The target is acylphosphatase from Carnobacteriaceae.

Target sequence: MGSLFKDFFDQGKNRDSSGEVIYTNDPLGSSGKQKMRAEISGRVQGVGFRFSTKQSADELGVKGIVRNEPDGTVYVEGVGEQDQLNRFIEALRKGPSPAAEVEKVVVTYDQNIEEKSNFSQAN

Starting minibinder sequence: MSLEEKVEEAVKEVKEEVEELRRLGVKIPFDGSFEELRRFAGPEASDEEFILILEDMIIMLKYKRKQEENQ

Structure prediction before any mutation:
């Protein structure tokens, strides 16, 4: 189900992406599972970003949440193995929806983030 | 406007956009039925989350349709 939606909506997406990733800290602890939050700026609201982000997270096995912020940015929390999170962050940088234009992804690892049972959209 | 009414309208709009894309000759691997869309959202999604999912999907379907109409 989720991969069919993602495959359909990815058709015709512009492959050139110049979004920048900035890490404010290093992963905390030595375990494989990591928790991070991200703030995404650019043309990222009103373009289906949250829907496509959920699809990417579900495909990668990342748990968390995505929501729009009043300042025009998108907020994301992600919990998963470091490799899963790295792939997820790359998907965010490229812009998971065809109309999105990501300028910057600011990532902070934060062990206070609550681990959720799925990946959900909020507002 | 109740949440139930908003969900019903959003599902109807998804179906309308899917049918419009099919009318334009686009092959779509999903049908946009309530059951399919609810399954994608998952059993833990509240009606409020479901509405948000549907709204974003509608945005993406409309974007796809405009691309097809402009070709």
């Amino acid at each position: 189900m989720g991969s069919l939606f993602k495959d359909f909506f990815d058709q015709g997406k512009n492959r050139d992406s110049s979004g920048e990733v900035i890490y404010t800290n290093d992963p905390l602890g030595s375990s494989g599972k990591q928790k991070m939050r991200a703030e995404i700026s650019g043309r990222v609201q009103g373009v289906g970003f949250r829907f496509s982000t959920k699809q990417s997270a579900d495909e990668l096995g990342v748990k968390g949440i995505v929501r729009n912020e009043p300042d025009g940015t998108v907020y994301v929390e992600g919990v998963g193995e470091q490799d899963q999170l790295n792939r997820f962050i790359e998907a965010l940088r490229k812009g998971p929806s065809p109309a999105a234009e990501v300028e910057k992804v600011v990532v902070t690892y934060d062990q206070n983030i609550e681990e959720k049972s799925n990946f959900s959209q909020a507002n | 406007m109740s949440l139930e009414e908003k969900v019903e309208e959003a599902v109807k709009e998804v179906k309308e956009e899917v049918e419009e894309l099919r009318r334009l000759g686009v092959k779509i691997p999903f049908d946009g039925s309530f059951e399919e869309l609810r399954r994608f959202a998952g059993p833990e999604a509240s009606d409020e989350e479901f509405i948000l999912i549907l709204e974003d999907m509608i945005i993406m379907l409309k974007y796809k349709r405009k691309q097809e109409e402009n070709q």

All structures and effects on binding are computed, not measured, with each variant judged by a model's score for its interface.

## Variant 1: M57F

Binder M57, in helix 3, lies against three target phenylalanines, F5, F9 and F51. With M57F, predicted affinity is much higher than for the starting design, and this variant becomes the template.

F57 touches the same three residues. Elsewhere, binder L21 now reaches target F8, and binder E36 and L37 reach target F5. A rigid ring probably fills this aromatic cluster better than a flexible methionine does.

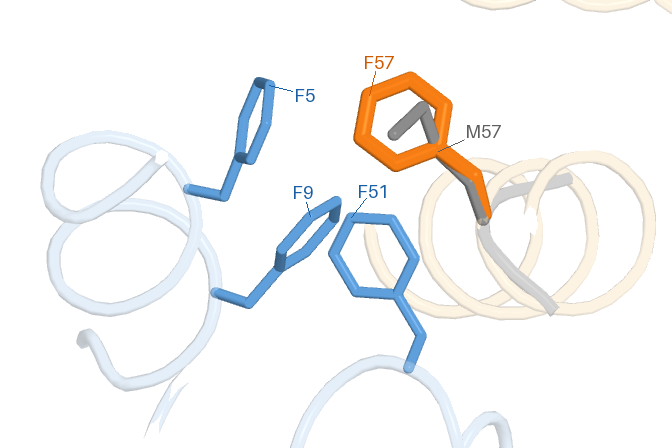
M57F beside target F5, F9 and F51, with the old side chain in gray, the new one in orange and target residues in blue. In every panel, a dashed line is a polar contact in that particular model; some don't hold up in repeat predictions, and the text doesn't count them.

## Variant 2: D56H and I59L

Both changes are in helix 3. Binder D56 sits against target G48, R50 and F51, hydrogen bonds to the backbone of the latter two, and forms a salt bridge with R50. Binder I59 covers target G46 and V47. The variant is far inferior by the score, so the template stays.

No reliable bound arrangement emerges. Histidine lacks the negative charge that suits an arginine and backbone NH groups, which makes D56H a plausible cause, but its effect cannot be separated from that of I59L.

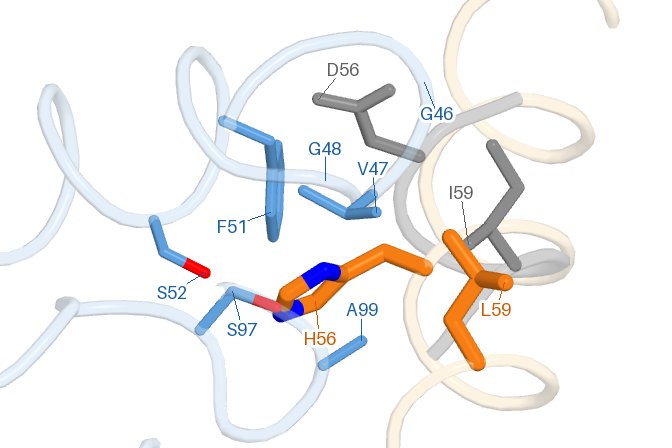
D56H and I59L with target residues including G46, V47, G48 and F51.

## Variant 3: P29F

P29, in a binder loop, rests on target L4 and F8. Predicted affinity is lower with phenylalanine here, and the change is dropped.

F29 finds no consistent partner on the target, and binder L37 loses target F5. Proline may hold the loop in a shape that a larger hydrophobic residue cannot maintain.

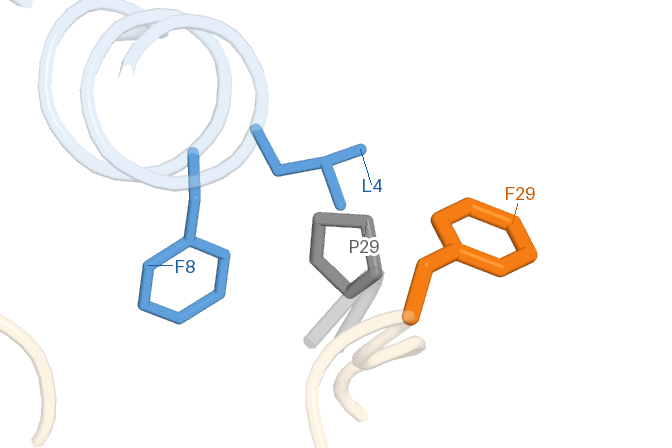
P29F near target L4 and F8.

## Variant 4: I28F

I28, in the same binder loop, touches target F8. The I28F variant is about level with the template by the score and is not carried forward.

F28 still meets target F8. Binder F30 gains target L4, while binder L21 and E36 lose target F8 and F5, respectively. The ring seems to be tolerated, rearranging contacts without a net benefit.

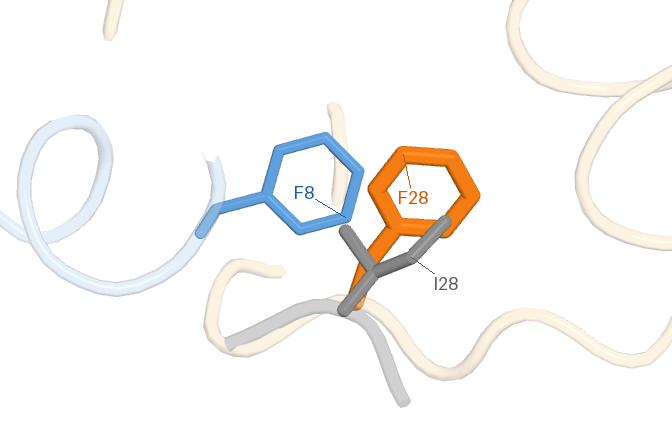
I28F next to target F8.

## Variant 5: L52Q

Binder L52, in helix 3, lies against A122 and N123 at the target's C-terminus. Changing it to glutamine gives a variant that is inferior by the score, and the template keeps leucine.

Q52 retains target N123 but loses A122. A polar amide is probably a poorer cover for that alanine than leucine's branched hydrocarbon.

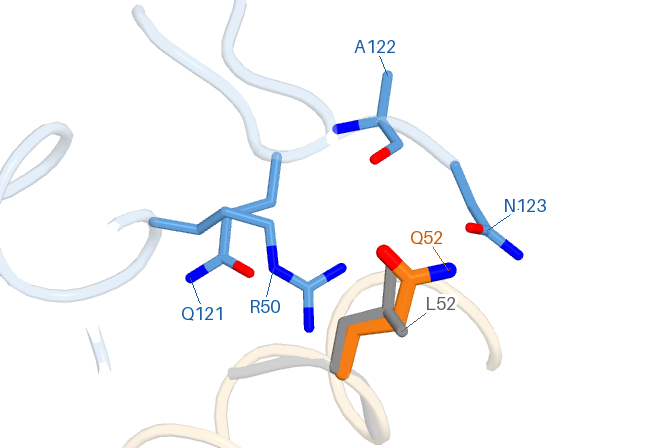
L52Q with target R50, Q121, A122 and N123.

## Variant 6: V26F and I53S

Binder loop residue V26 touches target F8, and I53 in helix 3 contacts target F51, K54 and Q121. Together the changes give higher predicted affinity, and both enter the template alongside M57F.

F26 stays on target F8, while S53 trades the isoleucine's packing for a hydrogen bond to target Q121. New hydrogen bonds also join the binder F40 backbone to target Q55, and binder K64 to the target F8 backbone. Binder F40 gains target M1 and loses K54, and binder E36 and L37 leave target F5. A small hydroxyl may suit the polar surroundings of position 53 and let the binder settle differently, though either change could account for the gain.

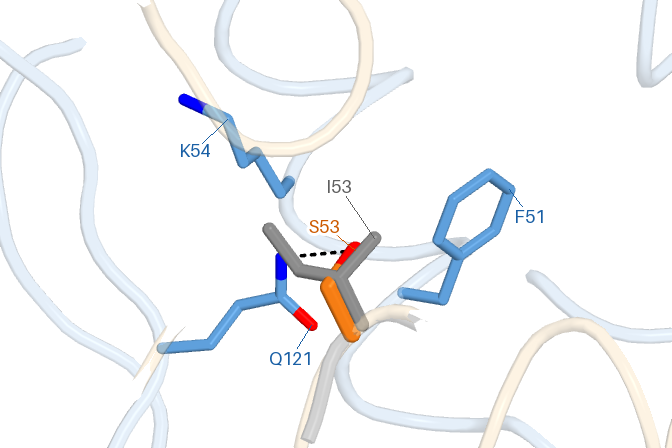
I53S with target F51, K54 and Q121.

## Variant 7: P29D

Binder P29, still resting on target L4 and F8, becomes aspartate. Predicted affinity is much lower, and proline stays in the template.

D29 only grazes target L4 and no longer meets F8. A charge is poorly matched to these nonpolar side chains. Since hydrophobic phenylalanine also loses the contacts, proline's compact shape or backbone restraint probably matters as well.

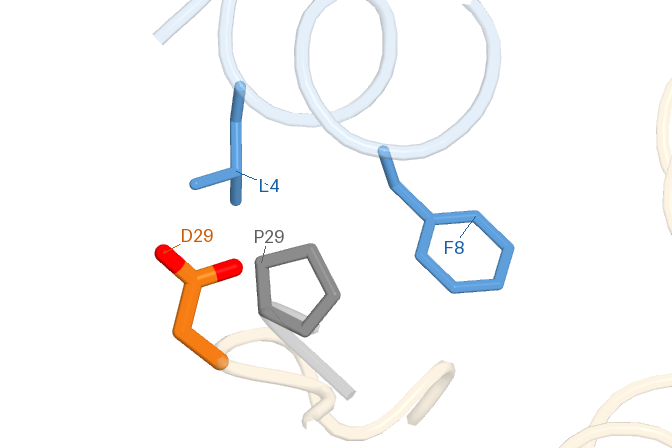
P29D near target L4 and F8.

## Variant 8: E44D and D56T

Binder loop residue E44 has only a glancing contact with target N118. Binder D56 lies against target G48, pairs with R50 and hydrogen bonds to the backbone of R50 and F51. By the score, this variant is far inferior, and neither change is kept.

The model cannot place the binder with confidence. Both variants that replace D56 behave this way, which suggests that its carboxylate anchors the interface. Each carries a second change, however, so this remains an inference.

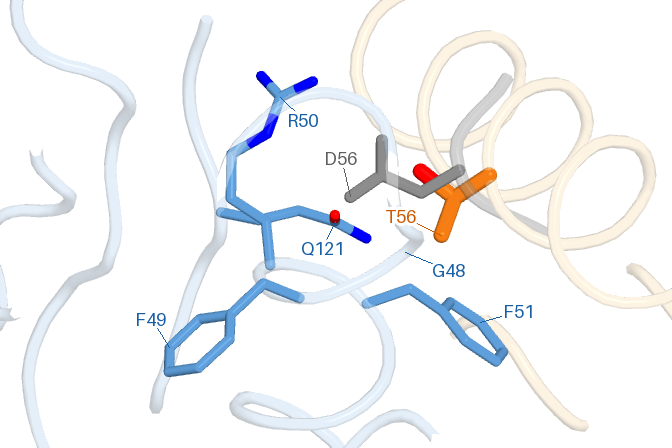
D56T among target G48, F49, R50, F51 and Q121.

## Variant 9: M60I and K64I

In helix 3, binder M60 contacts target F9, G48, F51, S52 and S97. Binder K64 lies along target F8 and F9 and hydrogen bonds to the F8 backbone. With isoleucine at both positions, the variant is superior by the score and becomes the template.

I60 keeps target F9, G48 and S97, gives up F51 and S52, and adds P98. I64 loses the hydrogen bond and touches target F8, G12 and P98. Binder L61 shifts from target F9 to F8, while binder F26 loses target F8 and binder F57 loses target F9. The two isoleucines, a helical turn apart, may form a nonpolar ridge between the target's F8 helix and P98 loop. Their separate contributions are unknown.

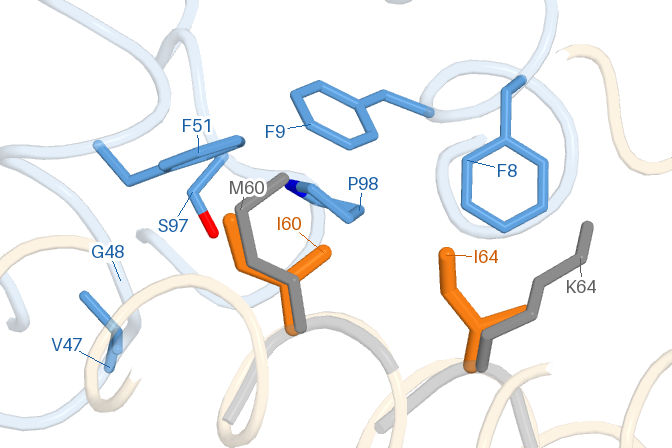
M60I and K64I with target residues including F8, F9, G48, S97 and P98.

## Variant 10: F57V

Binder F57 now sits against target F5 and F51. Valine in its place gives much lower predicted affinity, so the template is unchanged.

V57 touches the same two rings, and binder S53 gains target F51. However, binder L52 loses target R50 and Q121, and binder D56 loses its packing against R50. With phenylalanine ahead of both methionine and valine, the site appears to favor a large aromatic surface, which may also help seat the rest of helix 3.

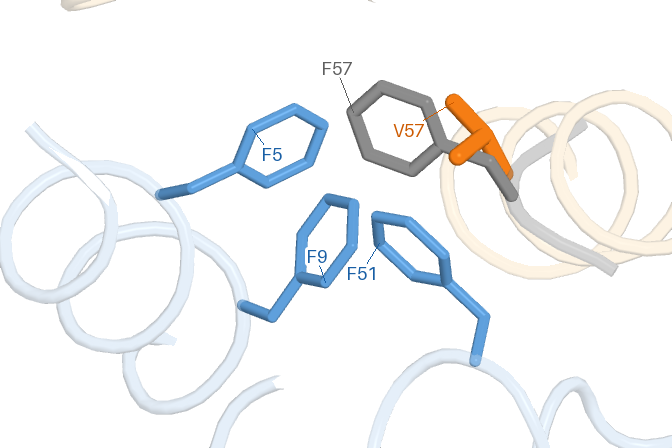
F57V beside target F5, F9 and F51.

## Variant 11: P29I and E49H

Binder P29 contacts target L4 and F8. Binder E49, in helix 3, lies against target S120 and Q121 and hydrogen bonds to the Q121 backbone. The pair of changes is far inferior by the score and is discarded.

The predicted placement is too uncertain for contacts to be read. Losing proline is already unfavorable in two single changes, and histidine may also fail to reproduce the glutamate's hydrogen bond, so both could contribute.

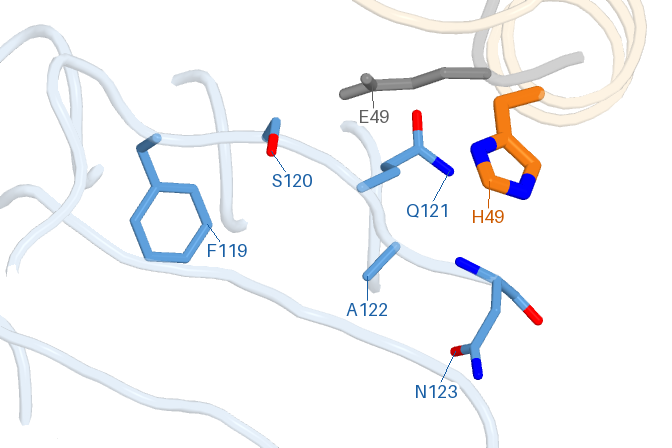
E49H alongside target F119 through N123.

## Variant 12: E49T and S53M

Both binder residues hydrogen bond to target Q121, with E49 engaging its backbone and also touching S120. Predicted affinity is lower for this variant, and the template stands.

T49 and M53 both touch target Q121, but neither hydrogen bonds to it, and M53 also reaches target K54. Binder F40 moves its backbone hydrogen bond from target Q55 to K54 and packs there. Target F8 regains binder F26 but loses binder P29, and binder L52 loses target R50. The added packing apparently does not repay what is lost, including the two polar links to Q121.

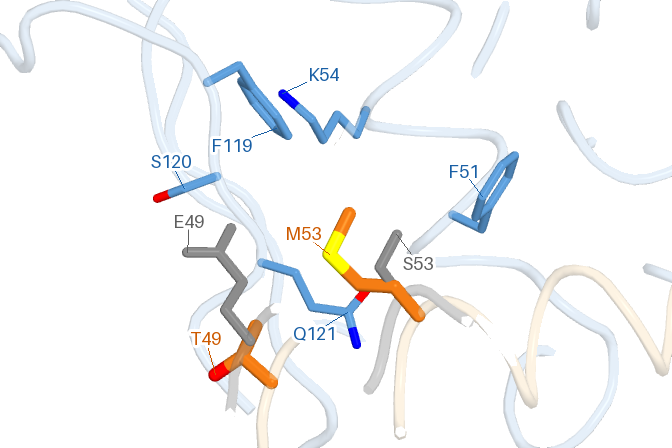
E49T and S53M with target F51, K54, F119, S120 and Q121.

## Variant 13: L52P

In the current template, binder L52 spans target R50, Q121, A122 and N123. The proline variant is far inferior by the score and is set aside.

P52 makes only slight contact with target Q121, and binder E49 loses both its packing on target S120 and Q121 and its hydrogen bond. Proline removes much of leucine's nonpolar reach and probably distorts helix 3, which could explain why it costs more than glutamine.

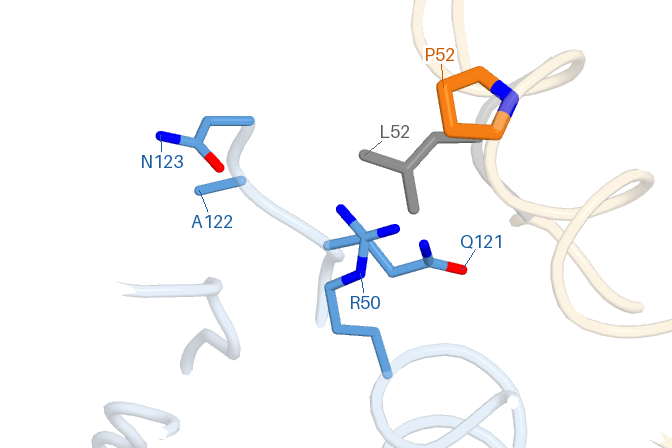
L52P with target R50, Q121, A122 and N123.

## Variant 14: P29A and L52K

These changes replace binder P29, on target L4 and F8, and binder L52, on target R50 and Q121 through N123. Predicted affinity is much lower, and both are dropped.

The model finds no dependable binding mode. Alanine may loosen the loop, and lysine would bring a positive charge near target R50. Both positions are sensitive when changed alone, so the loss cannot be assigned to just one.

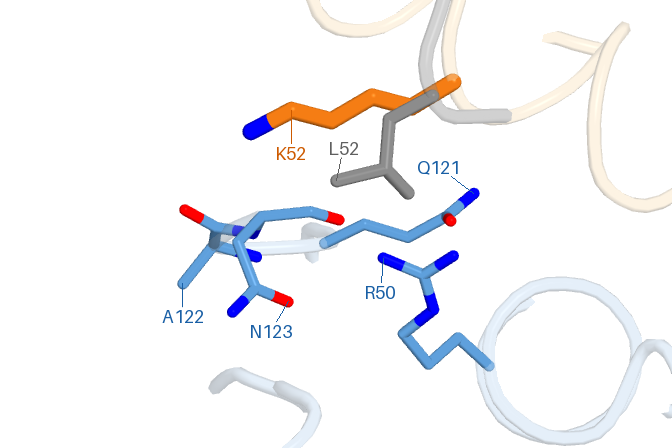
L52K with target R50, Q121, A122 and N123.

## Variant 15: F40K and E49D

Binder F40, in helix 2, nestles against target L4, F5 and F51, and its backbone hydrogen bonds to target Q55. Binder E49 contacts target S120 and Q121, bonding to the latter's backbone. The variant is far inferior to the template by the score and is not kept.

K40 retains target F5, F51 and the Q55 bond but loses L4. D49 merely brushes target Q121 and N123. Binder L52 loses target R50, Q121 and A122, while binder F57 regains target F9. Aspartate may be too short to reach the backbone, and lysine lacks an aromatic face, so either could be costly.

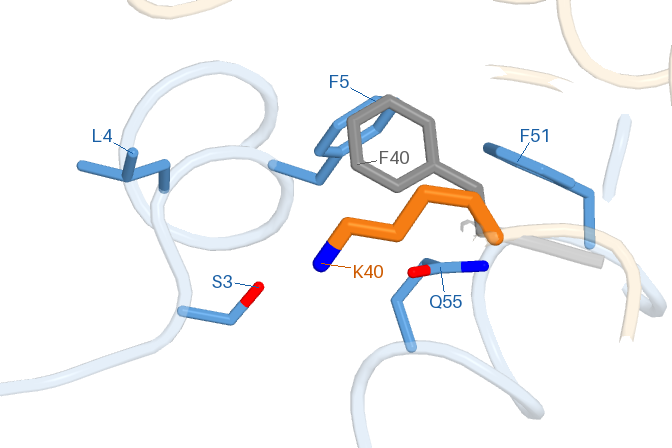
F40K with target S3, L4, F5, F51 and Q55.

## Variant 16: F40S and I59N

Binder F40 contacts target L4, F5, F51 and Q55, while binder I59 covers target G46 and V47. With serine and asparagine in their places, predicted affinity is much lower, and the template stays.

S40 touches only target F5, whereas N59 keeps both of the isoleucine's partners. Binder F26, L37 and E44 gain packing on target F8, F5 and N118, respectively. The likely cost is lost nonpolar surface at one or both changed sites.

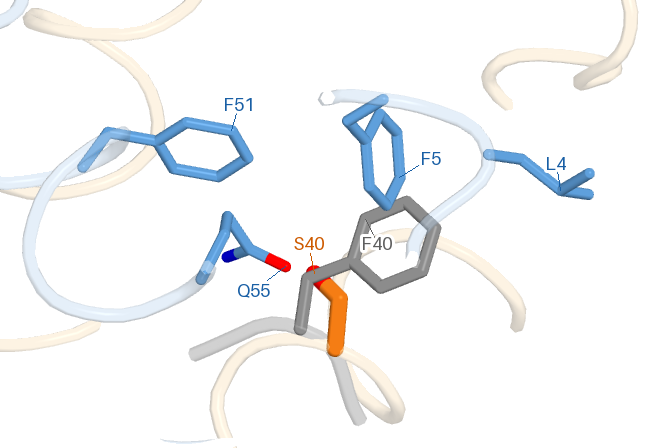
F40S with target L4, F5, F51 and Q55.

## Variant 17: F40K

Here lysine alone replaces binder F40, which lies against target L4, F5 and F51 and bonds through its backbone to Q55. The variant is far inferior by the score, and F40 is retained.

K40 again loses target L4 while keeping the other partners, and binder F26 and F57 gain target F8 and F9, respectively. F40K is thus enough for a large predicted loss without E49D. A slender, charged side chain can touch the target's rings but probably cannot fill the space as phenylalanine does, a reading that also fits the serine variant.

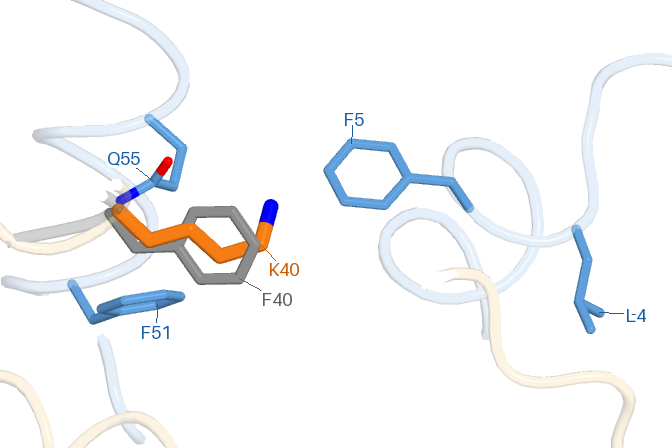
F40K as a single change, with target L4, F5, F51 and Q55.

## Final design

The best design is variant 9, which carries V26F, I53S, M57F, M60I and K64I. Its predicted affinity is much higher than that of the starting design, and its interface is modelled with confidence.

Final sequence: MSLEEKVEEAVKEVKEEVEELRRLGFKIPFDGSFEELRRFAGPEASDEEFILSLEDFIIILKYIRKQEENQ

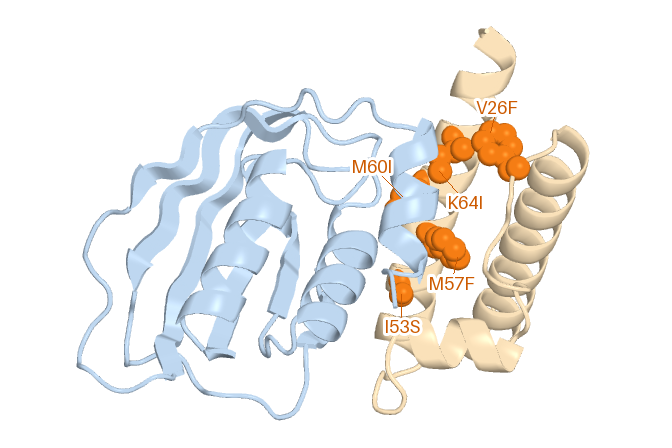
The whole final complex, with the target in pale blue, the binder in pale orange and side chains that differ from the start as orange spheres.

## What the target favors

The predictions favor aromatic side chains at binder positions 40 and 57, against target F5 and F51. M57F is the clearest single gain, while V57 and K40 are each very costly. Target L4 and F8 are best met by proline at binder position 29, ahead of phenylalanine or aspartate, whereas position 28 accepts isoleucine or phenylalanine. Isoleucines at 60 and 64 are favored as a pair, bridging target F8, F9 and P98.

At the polar sites, the predictions favor keeping binder D56 against target R50 and the adjoining backbone, and binder E49 within reach of the target Q121 backbone. Binder S53 bonds to Q121 too, and is favored together with F26, which rests on target Q11 in the final model. The evidence for these positions, and for keeping nonpolar I59 over target G46 and V47, comes only from paired changes.

Single changes support leucine at binder position 52, against the target's C-terminus, over glutamine and especially proline. Overall, the predictions argue against putting charges on the target's aromatic patch, removing the binder's loop proline, disrupting helix 3, or giving up the carboxylates that reach the target's backbone.